# Substitutions in an antibody Fv against ribosomal protein uS3c

The target is the KH type-2 domain of small ribosomal subunit protein uS3c from Rhodomonas salina.

Target sequence: IRNYVKVNLSSAGISKVEIHRKSDQVELEIHTSRPGIIVGRSGSGIDTIKEDLRKIINKNNQIRINVTELK

Starting Fv (heavy chain H: and light chain L:, each numbered sequentially): VH: EVQLVQSGAEVKEPGSSVKVSCKASGGDFRKLGLSWVRQAPGQGLEWMGVIVLEVNYKNYAQKFQGRVTITADESTTTVYMELSSLRSDDTALYYCARLLSRKSSSGKVQNFFAPWGQGTLVTVSS VL: AIRMTQSPSSLSASVGDRVTITCRASQSIDDRLNWYQQKPGKAPKVLIYGASNLASGVPSRFSGSGSGTDFTLTISRLQPEDFATYYCQQEPDMLFSFGGGTKVEIK

Modelled complex:
Amino acid sequence: IRNYVKVNLSSAGISKVEIHRKSDQVELEIHTSRPGIIVGRSGSGIDTIKEDLRKIINKNNQIRINVTELK
Amino acid sequence: EVQLVQSGAEVKEPGSSVKVSCKASGGDFRKLGLSWVRQAPGQGLEWMGVIVLEVNYKNYAQKFQGRVTITADESTTTVYMELSSLRSDDTALYYCARLLSRKSSSGKVQNFFAPWGQGTLVTVSS
Amino acid sequence: AIRMTQSPSSLSASVGDRVTITCRASQSIDDRLNWYQQKPGKAPKVLIYGASNLASGVPSRFSGSGSGTDFTLTISRLQPEDFATYYCQQEPDMLFSFGGGTKVEIK
Repeated sequence: IRNYVKVNLSSAGISKVEIHRKSDQVELEIHTSRPGIIVGRSGSGIDTIKEDLRKIINKNNQIRINVTELK
Repeated sequence: EVQLVQSGAEVKEPGSSVKVSCKASGGDFRKLGLSWVRQAPGQGLEWMGVIVLEVNYKNYAQKFQGRVTITADESTTTVYMELSSLRSDDTALYYCARLLSRKSSSGKVQNFFAPWGQGTLVTVSS
Repeated sequence: AIRMTQSPSSLSASVGDRVTITCRASQSIDDRLNWYQQKPGKAPKVLIYGASNLASGVPSRFSGSGSGTDFTLTISRLQPEDFATYYCQQEPDMLFSFGGGTKVEIK
């Protein structure tokens, strides 16, 4: 998961990726200096990122993503 | 699928604030991205700001930074735009517009505005 | 902020004419440019997204081209219902702005 975010969203200045696993849910908190890049490349529903993460996790979990601006 | 209905016209005095609502129906409100765009009489379109609810993201045009606030209420599926310290040149038709994303043939995600609300006329009297 | 310069500001043309409208960005935006049509008293309607992709329900006489800084909207055979104002819009990184508009008048 962390490697996916680093490779595919590197231009957004990502400092930290927090992952919280619950029984049927995976929550990511992405800390970035440029959240507009992440949102713009992923679309309004962030569906492209969610689809890619489901492939990596190899489960049909619910995925929530929050994008937090540094500073 | 998604429909946007805005609040009615308002007449305001200089120095006051206005809060325009945009009720969204159809679709999943939690996934809504929405922009505010205004148009002064006889003038072009001017982007004011965007909210993307899925990730709690907001961004404002530099011109409006410090005067505009976009908020959302999930219980009423309504997005609000508040503009403070009104001036006569803030007289305009204010639109909300859904941020819609499509994957292009190149595989990139492209973002544009569809649909738009009907517009809310805000008149700031002199 | 990226400035969008749209030209001409207005034009007059006859039904059946080929009409070309241009938009220039102050710095490269790759293909991240959209075109909108606005008729008097109506909200804008998207025509083209991502420089060249036709939006759903838009007639094929509309086309878009360009990348980087220079972009073109073309109407191959102008129809009476194409009387409107056209706007370009840059979209990268969730920072949007519109061109000044081109008013198309039918002779």

All structures and outcomes here are computed predictions rather than measurements, and real binding may differ.

## Variant 1: L:p.Arg32Gln, L:p.Asp93Gly

L:Arg32 grazes target Gly40, and L:Asp93 rests against target Ile37. What does removing both charges do?

Result: The variant ranks about the same, so the starting design remains the current lead. Neither new residue holds a contact, and the pose shifts, costing some heavy-chain packing at target Gly36 and Ser44. Both original side chains appear dispensable.

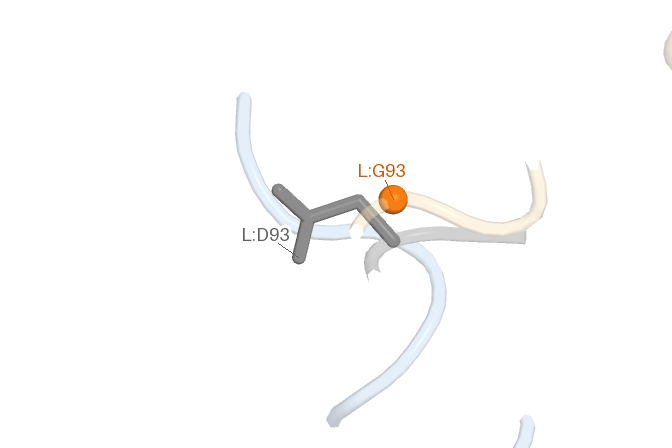
L:p.Asp93Gly with the old binder overlaid on the new pose, old side chain gray and new residue orange; target residues, blue in other close-ups, are too distant to draw. These views use one predicted model apiece and draw its polar contacts as dashes; the description keeps to bonds found in a majority of the models.

## Variant 2: H:p.Ser105Asp, L:p.Asp93Gly

H:Ser105 in CDR-H3 has no stable target contact. What if it becomes acidic while L:Asp93 loses the side chain that meets target Ile37?

Result: The model sees little difference, and the current lead stays. H:Asp105 finds no partner, while L:Gly93 only brushes target Gly36.

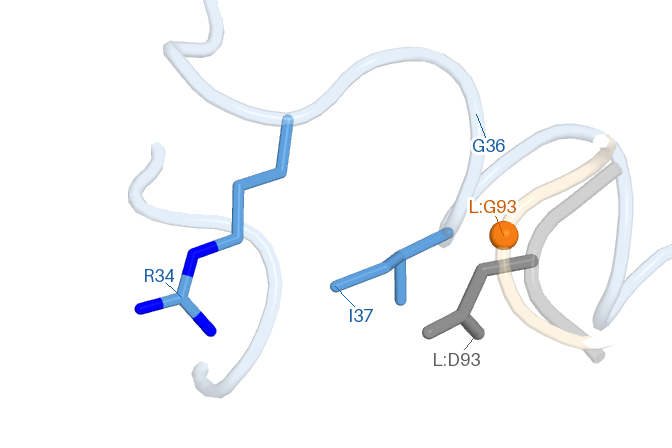
L:p.Asp93Gly with target Arg34, Gly36 and Ile37.

## Variant 3: L:p.Asn53Ser, L:p.Asp93Gly

L:Asn53 in CDR-L2 lies off the interface. Does shortening it matter alongside the same glycine substitution?

Result: Again the ranking is essentially unchanged, and neither substitution is kept. L:Ser53 stays out of contact, L:Gly93 skims target Gly36 and Ile37, and L:Met94 gains packing against Gly36. Three similar outcomes suggest that L:Asp93 contributes little.

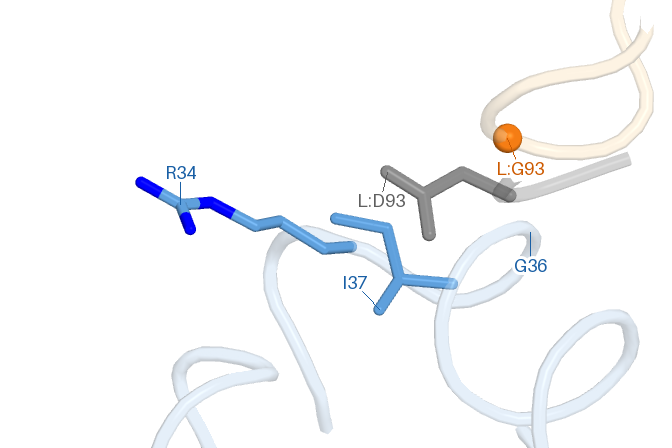
L:p.Asp93Gly near target Arg34, Gly36 and Ile37.

## Variant 4: H:p.Val52Ile, H:p.Glu54Ser, H:p.Ser101Ala, L:p.Arg32Leu

H:Val52 touches target Val39 and Ser44, while H:Glu54 meets target Gly45 and forms a salt bridge with Lys50. H:Ser101 touches target Gly43 and hydrogen-bonds to the Ser44 backbone, and L:Arg32 grazes target Gly40. How does a less polar set fare?

Result: It underperforms in silico and is dropped. The model cannot place the binder reliably, perhaps because both the salt bridge and the serine's hydrogen bond are removed.

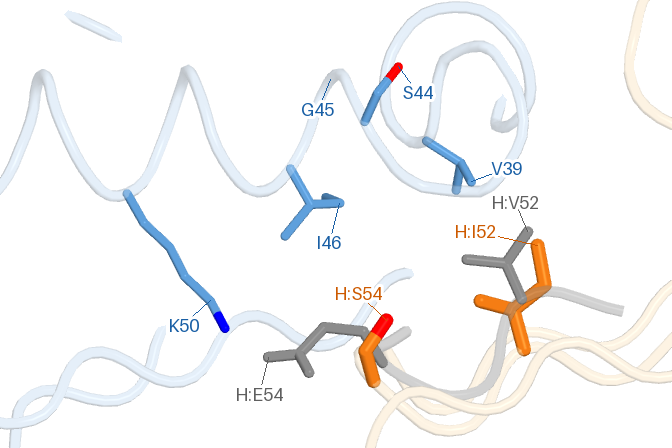
H:p.Glu54Ser and H:p.Val52Ile with target Val39, Ser44, Gly45 and Lys50.

## Variant 5: H:p.Glu54Tyr, H:p.Arg102Pro, H:p.Gln110Leu, H:p.Asn111Phe

H:Glu54 in CDR-H2 pairs with target Lys50. In CDR-H3, H:Asn111 hydrogen-bonds to the backbone of target Gly40, while H:Arg102 and H:Gln110 have no lasting contacts. What happens when two polar contacts give way to aromatic rings?

Result: This variant ranks far higher and becomes the current lead. In a shifted pose, H:Tyr54 hydrogen-bonds to the backbone of target Val39 and lies against Val39, Ser42, Gly43 and Ile46. H:Phe111 covers target Gly36, Val39 and Gly40. H:Asn56 gains hydrogen bonds to target Asn66 and the Ile65 backbone, although H:Val52 and H:Tyr57 lose some packing.

Glycines leave the helical backbone exposed, which probably suits broad, flat rings. H:Pro102 and H:Leu110 make no steady contact but may shape the loop, so no single substitution can take the credit.

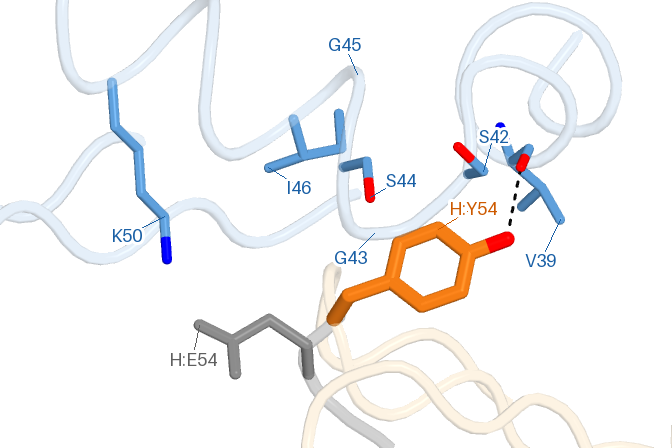
H:p.Glu54Tyr with target Val39, Ser42, Gly43, Ile46 and Lys50.

## Variant 6: L:p.Ala55Glu, L:p.Glu91Gly

Neither L:Ala55 in CDR-L2 nor L:Glu91 in CDR-L3 engages the target. What comes of adding one acid and removing another?

Result: The pair is computed to be favorable and is carried into the current lead. Both positions remain out of contact, but H:Ser101 gains packing with target Gly40, and H:Val109 with target Ile37. An indirect adjustment of CDR-H3 is plausible, though either substitution could be responsible.

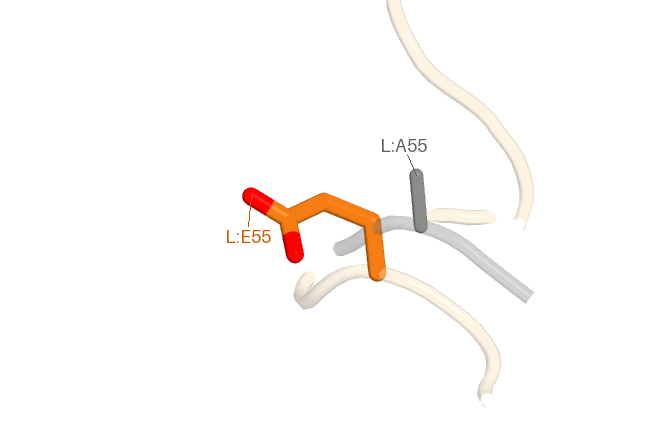
L:p.Ala55Glu, with no target residue near enough to draw.

## Variant 7: H:p.Val52Thr, H:p.Tyr57Thr, H:p.Val109Ala, H:p.Phe111Ala

H:Val52, H:Val109 and H:Phe111 together cover target Gly36, Ile37, Val39 and Gly40. H:Tyr57 sits on target Pro35 and hydrogen-bonds to Glu69. How do smaller or more polar side chains compare?

Result: By the model, this variant is far less likely to bind, and it is set aside. No dependable pose emerges, probably because so much nonpolar surface disappears at once.

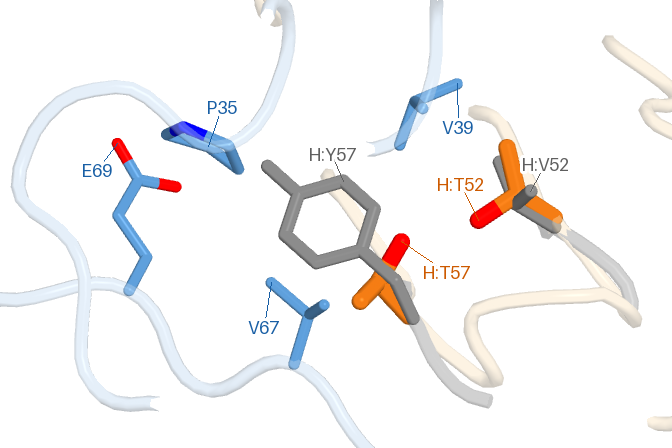
H:p.Tyr57Thr and H:p.Val52Thr overlaid on the earlier pose, with target Pro35, Val39, Val67 and Glu69.

## Variant 8: H:p.Lys103Pro, H:p.Lys108Asn

Neither of these CDR-H3 lysines holds a target contact. What follows from replacing them?

Result: The design ranks far lower, leaving the current lead in place. The new residues also lack contacts, but H:Tyr54 and H:Val55 lose target Ile46, H:Lys31 moves from target Gly43 to Ile46, and L:Arg32 nears the like-charged target Arg34. Altered loop shape or charge may be disturbing the interface from a distance.

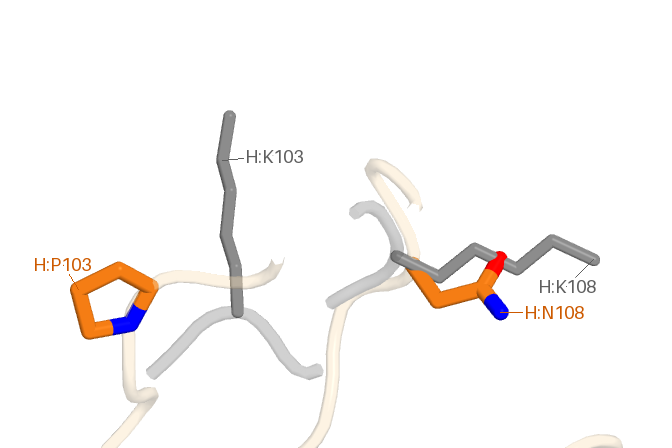
H:p.Lys103Pro and H:p.Lys108Asn, with no target residue in drawing range.

## Variant 9: H:p.Tyr57Trp, H:p.Ser101Ile

H:Tyr57 contacts target Pro35 and Glu69, while H:Ser101 nestles against target Gly40 and hydrogen-bonds to its backbone. What does extra bulk do here?

Result: It is computed to be strongly unfavorable and is not retained. The binder's placement becomes uncertain. Both hydroxyls are gone, and crowding may add to the cost.

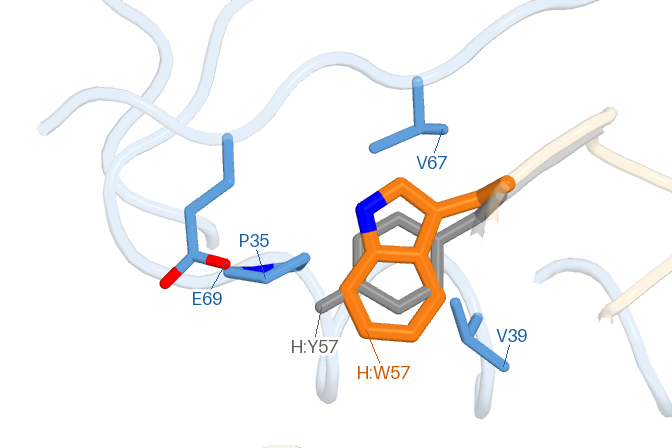
H:p.Tyr57Trp with target Pro35, Val39, Val67 and Glu69.

## Variant 10: H:p.Asp28Thr, H:p.Phe112Trp

H:Asp28 in CDR-H1 and H:Phe112 in CDR-H3 have no persistent target contacts. How does the design respond to changing both?

Result: It ranks lower, so the current lead stands. Neither replacement reaches the target. H:Val109 gains target Gly36 and L:Met94 gains target Pro35, but H:Tyr54 and H:Val55 lose target Ile46, and H:Lys31 loses target Gly43. Variant 8 shares these losses, suggesting that this packing matters.

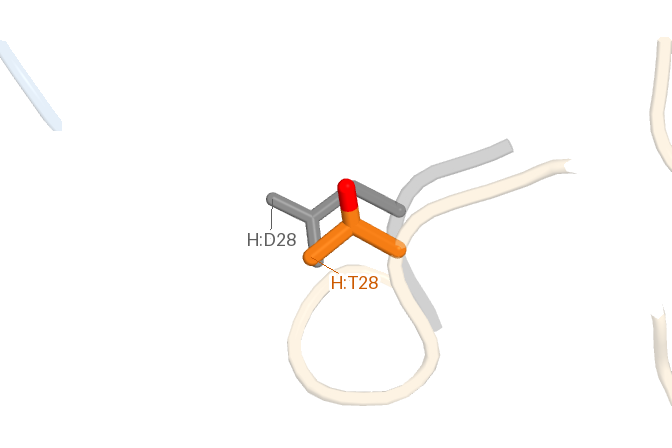
H:p.Asp28Thr, with no target residue close enough to show.

## Variant 11: H:p.Val55Tyr, H:p.Tyr57Leu, H:p.Leu99Ile, H:p.Phe111Tyr

H:Val55 touches target Ile46 and Val67, pairing backbones with the latter. H:Tyr57 meets target Pro35 and Glu69, H:Leu99 brushes target Val39, and H:Phe111 covers target Gly36, Val39 and Gly40. What does redistributing rings and branched side chains do?

Result: The variant underperforms severely in silico and is discarded. It has no reliable pose to inspect, but tyrosine may be too large for the space H:Val55 occupies.

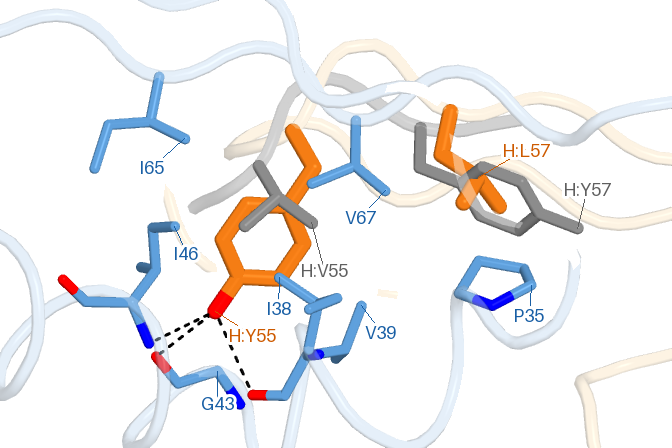
H:p.Val55Tyr and H:p.Tyr57Leu with target Pro35, Val39, Ile46 and Val67.

## Variant 12: H:p.Tyr54Leu, H:p.Asn56Phe, H:p.Tyr57Trp, H:p.Ser101Gly

The original residues hydrogen-bond to target Val39, Asn66, Glu69 and Gly40, respectively. How do three hydrophobic residues and a glycine compare?

Result: Binding is much less likely by the model, and the current lead is unchanged. No clear binding arrangement is predicted, plausibly because four hydrogen-bonding groups are removed together.

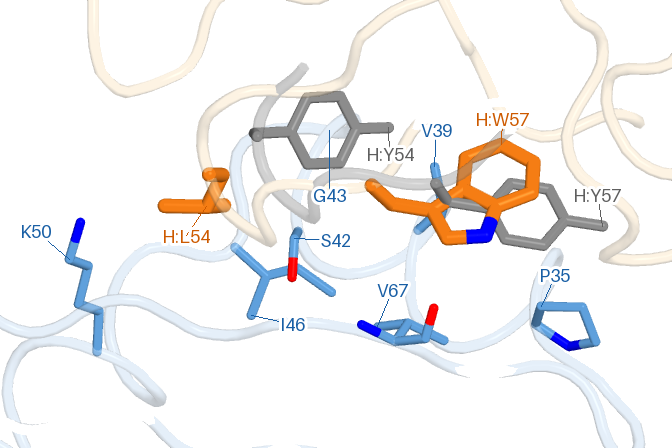
H:p.Tyr54Leu and H:p.Tyr57Trp with target Pro35, Val39, Gly43 and Ile46.

## Variant 13: H:p.Val55Ala, H:p.Phe111Ile

H:Val55 lies against target Ile46 and Val67, and H:Phe111 against target Gly36, Val39 and Gly40. What if both shrink but stay nonpolar?

Result: The pair ranks far lower and is not kept. The model settles on no pose, suggesting that size and shape matter at one or both sites, beyond hydrophobicity alone.

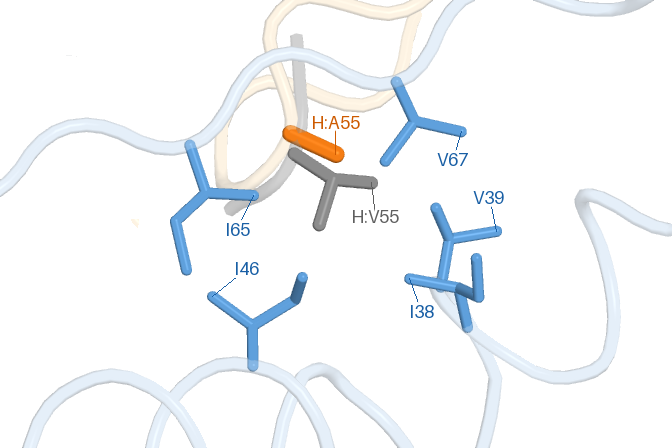
H:p.Val55Ala with target Ile38, Val39, Ile46, Ile65 and Val67.

## Variant 14: H:p.Phe111Asn, L:p.Pro92Glu

H:Phe111 covers the target helix around Gly40, while L:Pro92 has no stable contact. What happens when the starting asparagine returns alongside a new CDR-L3 acid?

Result: The combination is computed to be highly unfavorable and is dropped, with no trustworthy pose. Losing the ring is a likely contributor. However, the starting design docked with asparagine here, so the changed surroundings or the lost proline may also matter.

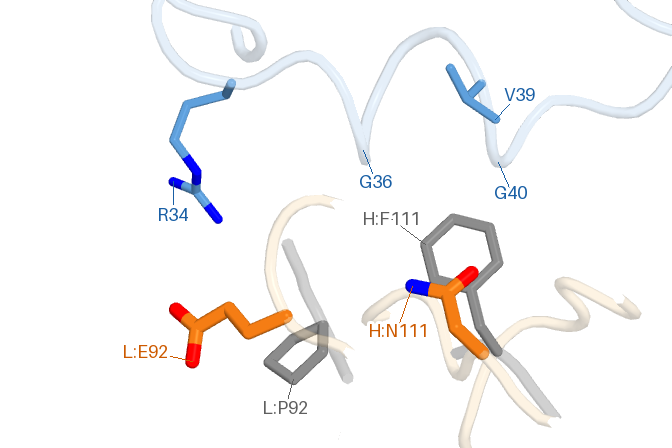
H:p.Phe111Asn and L:p.Pro92Glu with target Arg34, Gly36, Val39 and Gly40.

## Variant 15: H:p.Asn56Glu, H:p.Tyr57His, H:p.Asn59Arg, H:p.Ser101Glu

H:Asn56, H:Tyr57 and H:Ser101 hydrogen-bond to target Asn66, Glu69 and Gly40, respectively, and H:Asn59 just reaches target Glu69. How do ionizable replacements fare?

Result: They underperform by a wide margin in silico, and none is carried forward. The pose is unresolved. One possibility is that glutamate, which normally cannot donate a hydrogen bond, substitutes poorly for serine or asparagine.

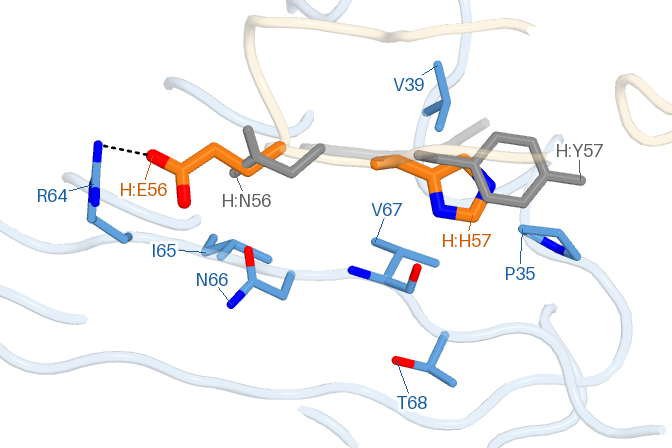
H:p.Asn56Glu and H:p.Tyr57His with target Pro35, Arg64, Asn66 and Val67.

## Variant 16: H:p.Asn56Ile, H:p.Phe111Tyr

H:Asn56 hydrogen-bonds to target Asn66, and H:Phe111 spans target Gly36, Val39 and Gly40. What if the first turns nonpolar and the second gains a hydroxyl?

Result: The variant ranks far lower and is not adopted, despite new hydrogen bonds. H:Ile56 pairs backbones with target Ile65 and Val67, and H:Tyr111 bonds to the backbone of target Gly36 and Gly40 but leaves Val39. Meanwhile, H:Val55 loses its bond to target Val67, and H:Tyr57 its bond to target Glu69. The new contacts apparently do not compensate for those displaced.

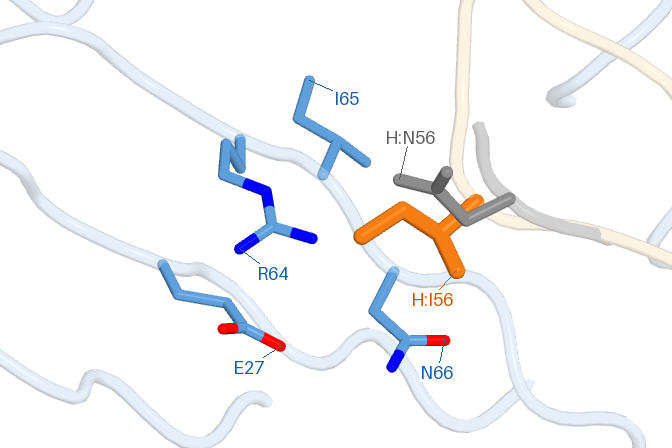
H:p.Asn56Ile with target Glu27, Arg64, Ile65 and Asn66.

## The final design

Variant 6 is the best overall and ranks far higher than the start. It carries H:p.Glu54Tyr, H:p.Arg102Pro, H:p.Gln110Leu, H:p.Asn111Phe, L:p.Ala55Glu and L:p.Glu91Gly, and its interface is predicted with confidence.

Final sequence: VH: EVQLVQSGAEVKEPGSSVKVSCKASGGDFRKLGLSWVRQAPGQGLEWMGVIVLYVNYKNYAQKFQGRVTITADESTTTVYMELSSLRSDDTALYYCARLLSPKSSSGKVLFFFAPWGQGTLVTVSS VL: AIRMTQSPSSLSASVGDRVTITCRASQSIDDRLNWYQQKPGKAPKVLIYGASNLESGVPSRFSGSGSGTDFTLTISRLQPEDFATYYCQQGPDMLFSFGGGTKVEIK

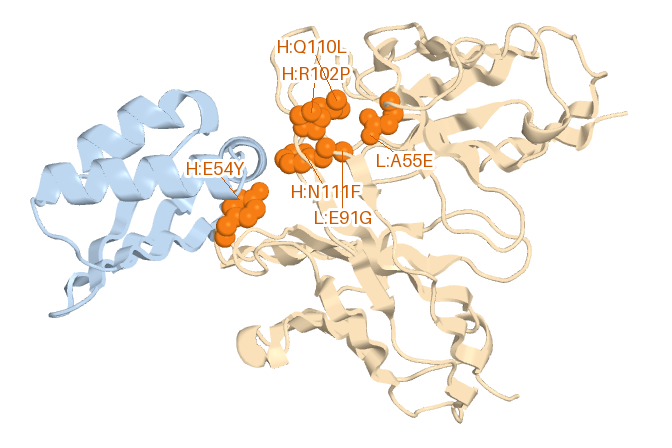
The whole final complex, with the target pale blue, the binder pale orange and side chains that differ from the start as orange spheres.

## What this target wants from a binder

The predictions favor aromatic rings, H:Tyr54 and H:Phe111, against the glycine-rich helical surface around target Val39. Nonpolar H:Val52, H:Val109 and L:Met94 complete that cover, while small, polar H:Ser101 bonds to the backbone of target Gly40.

Along the target's strand, they favor compact, branched H:Val55 at target Val67 and nearby Ile46, the H:Asn56 amide at target Asn66, and H:Tyr57 linking target Pro35 and Glu69. H:Lys31 supplies a positive charge for target Asp47.

The predictions argue against shrinking the nonpolar contacts, adding bulk or charge at H:Ser101, or replacing H:Tyr57 or H:Phe111, even with other aromatics. They also suggest caution with CDR-H3 residues that do not touch the target. Because substitutions always came in groups, each single-position preference remains an inference.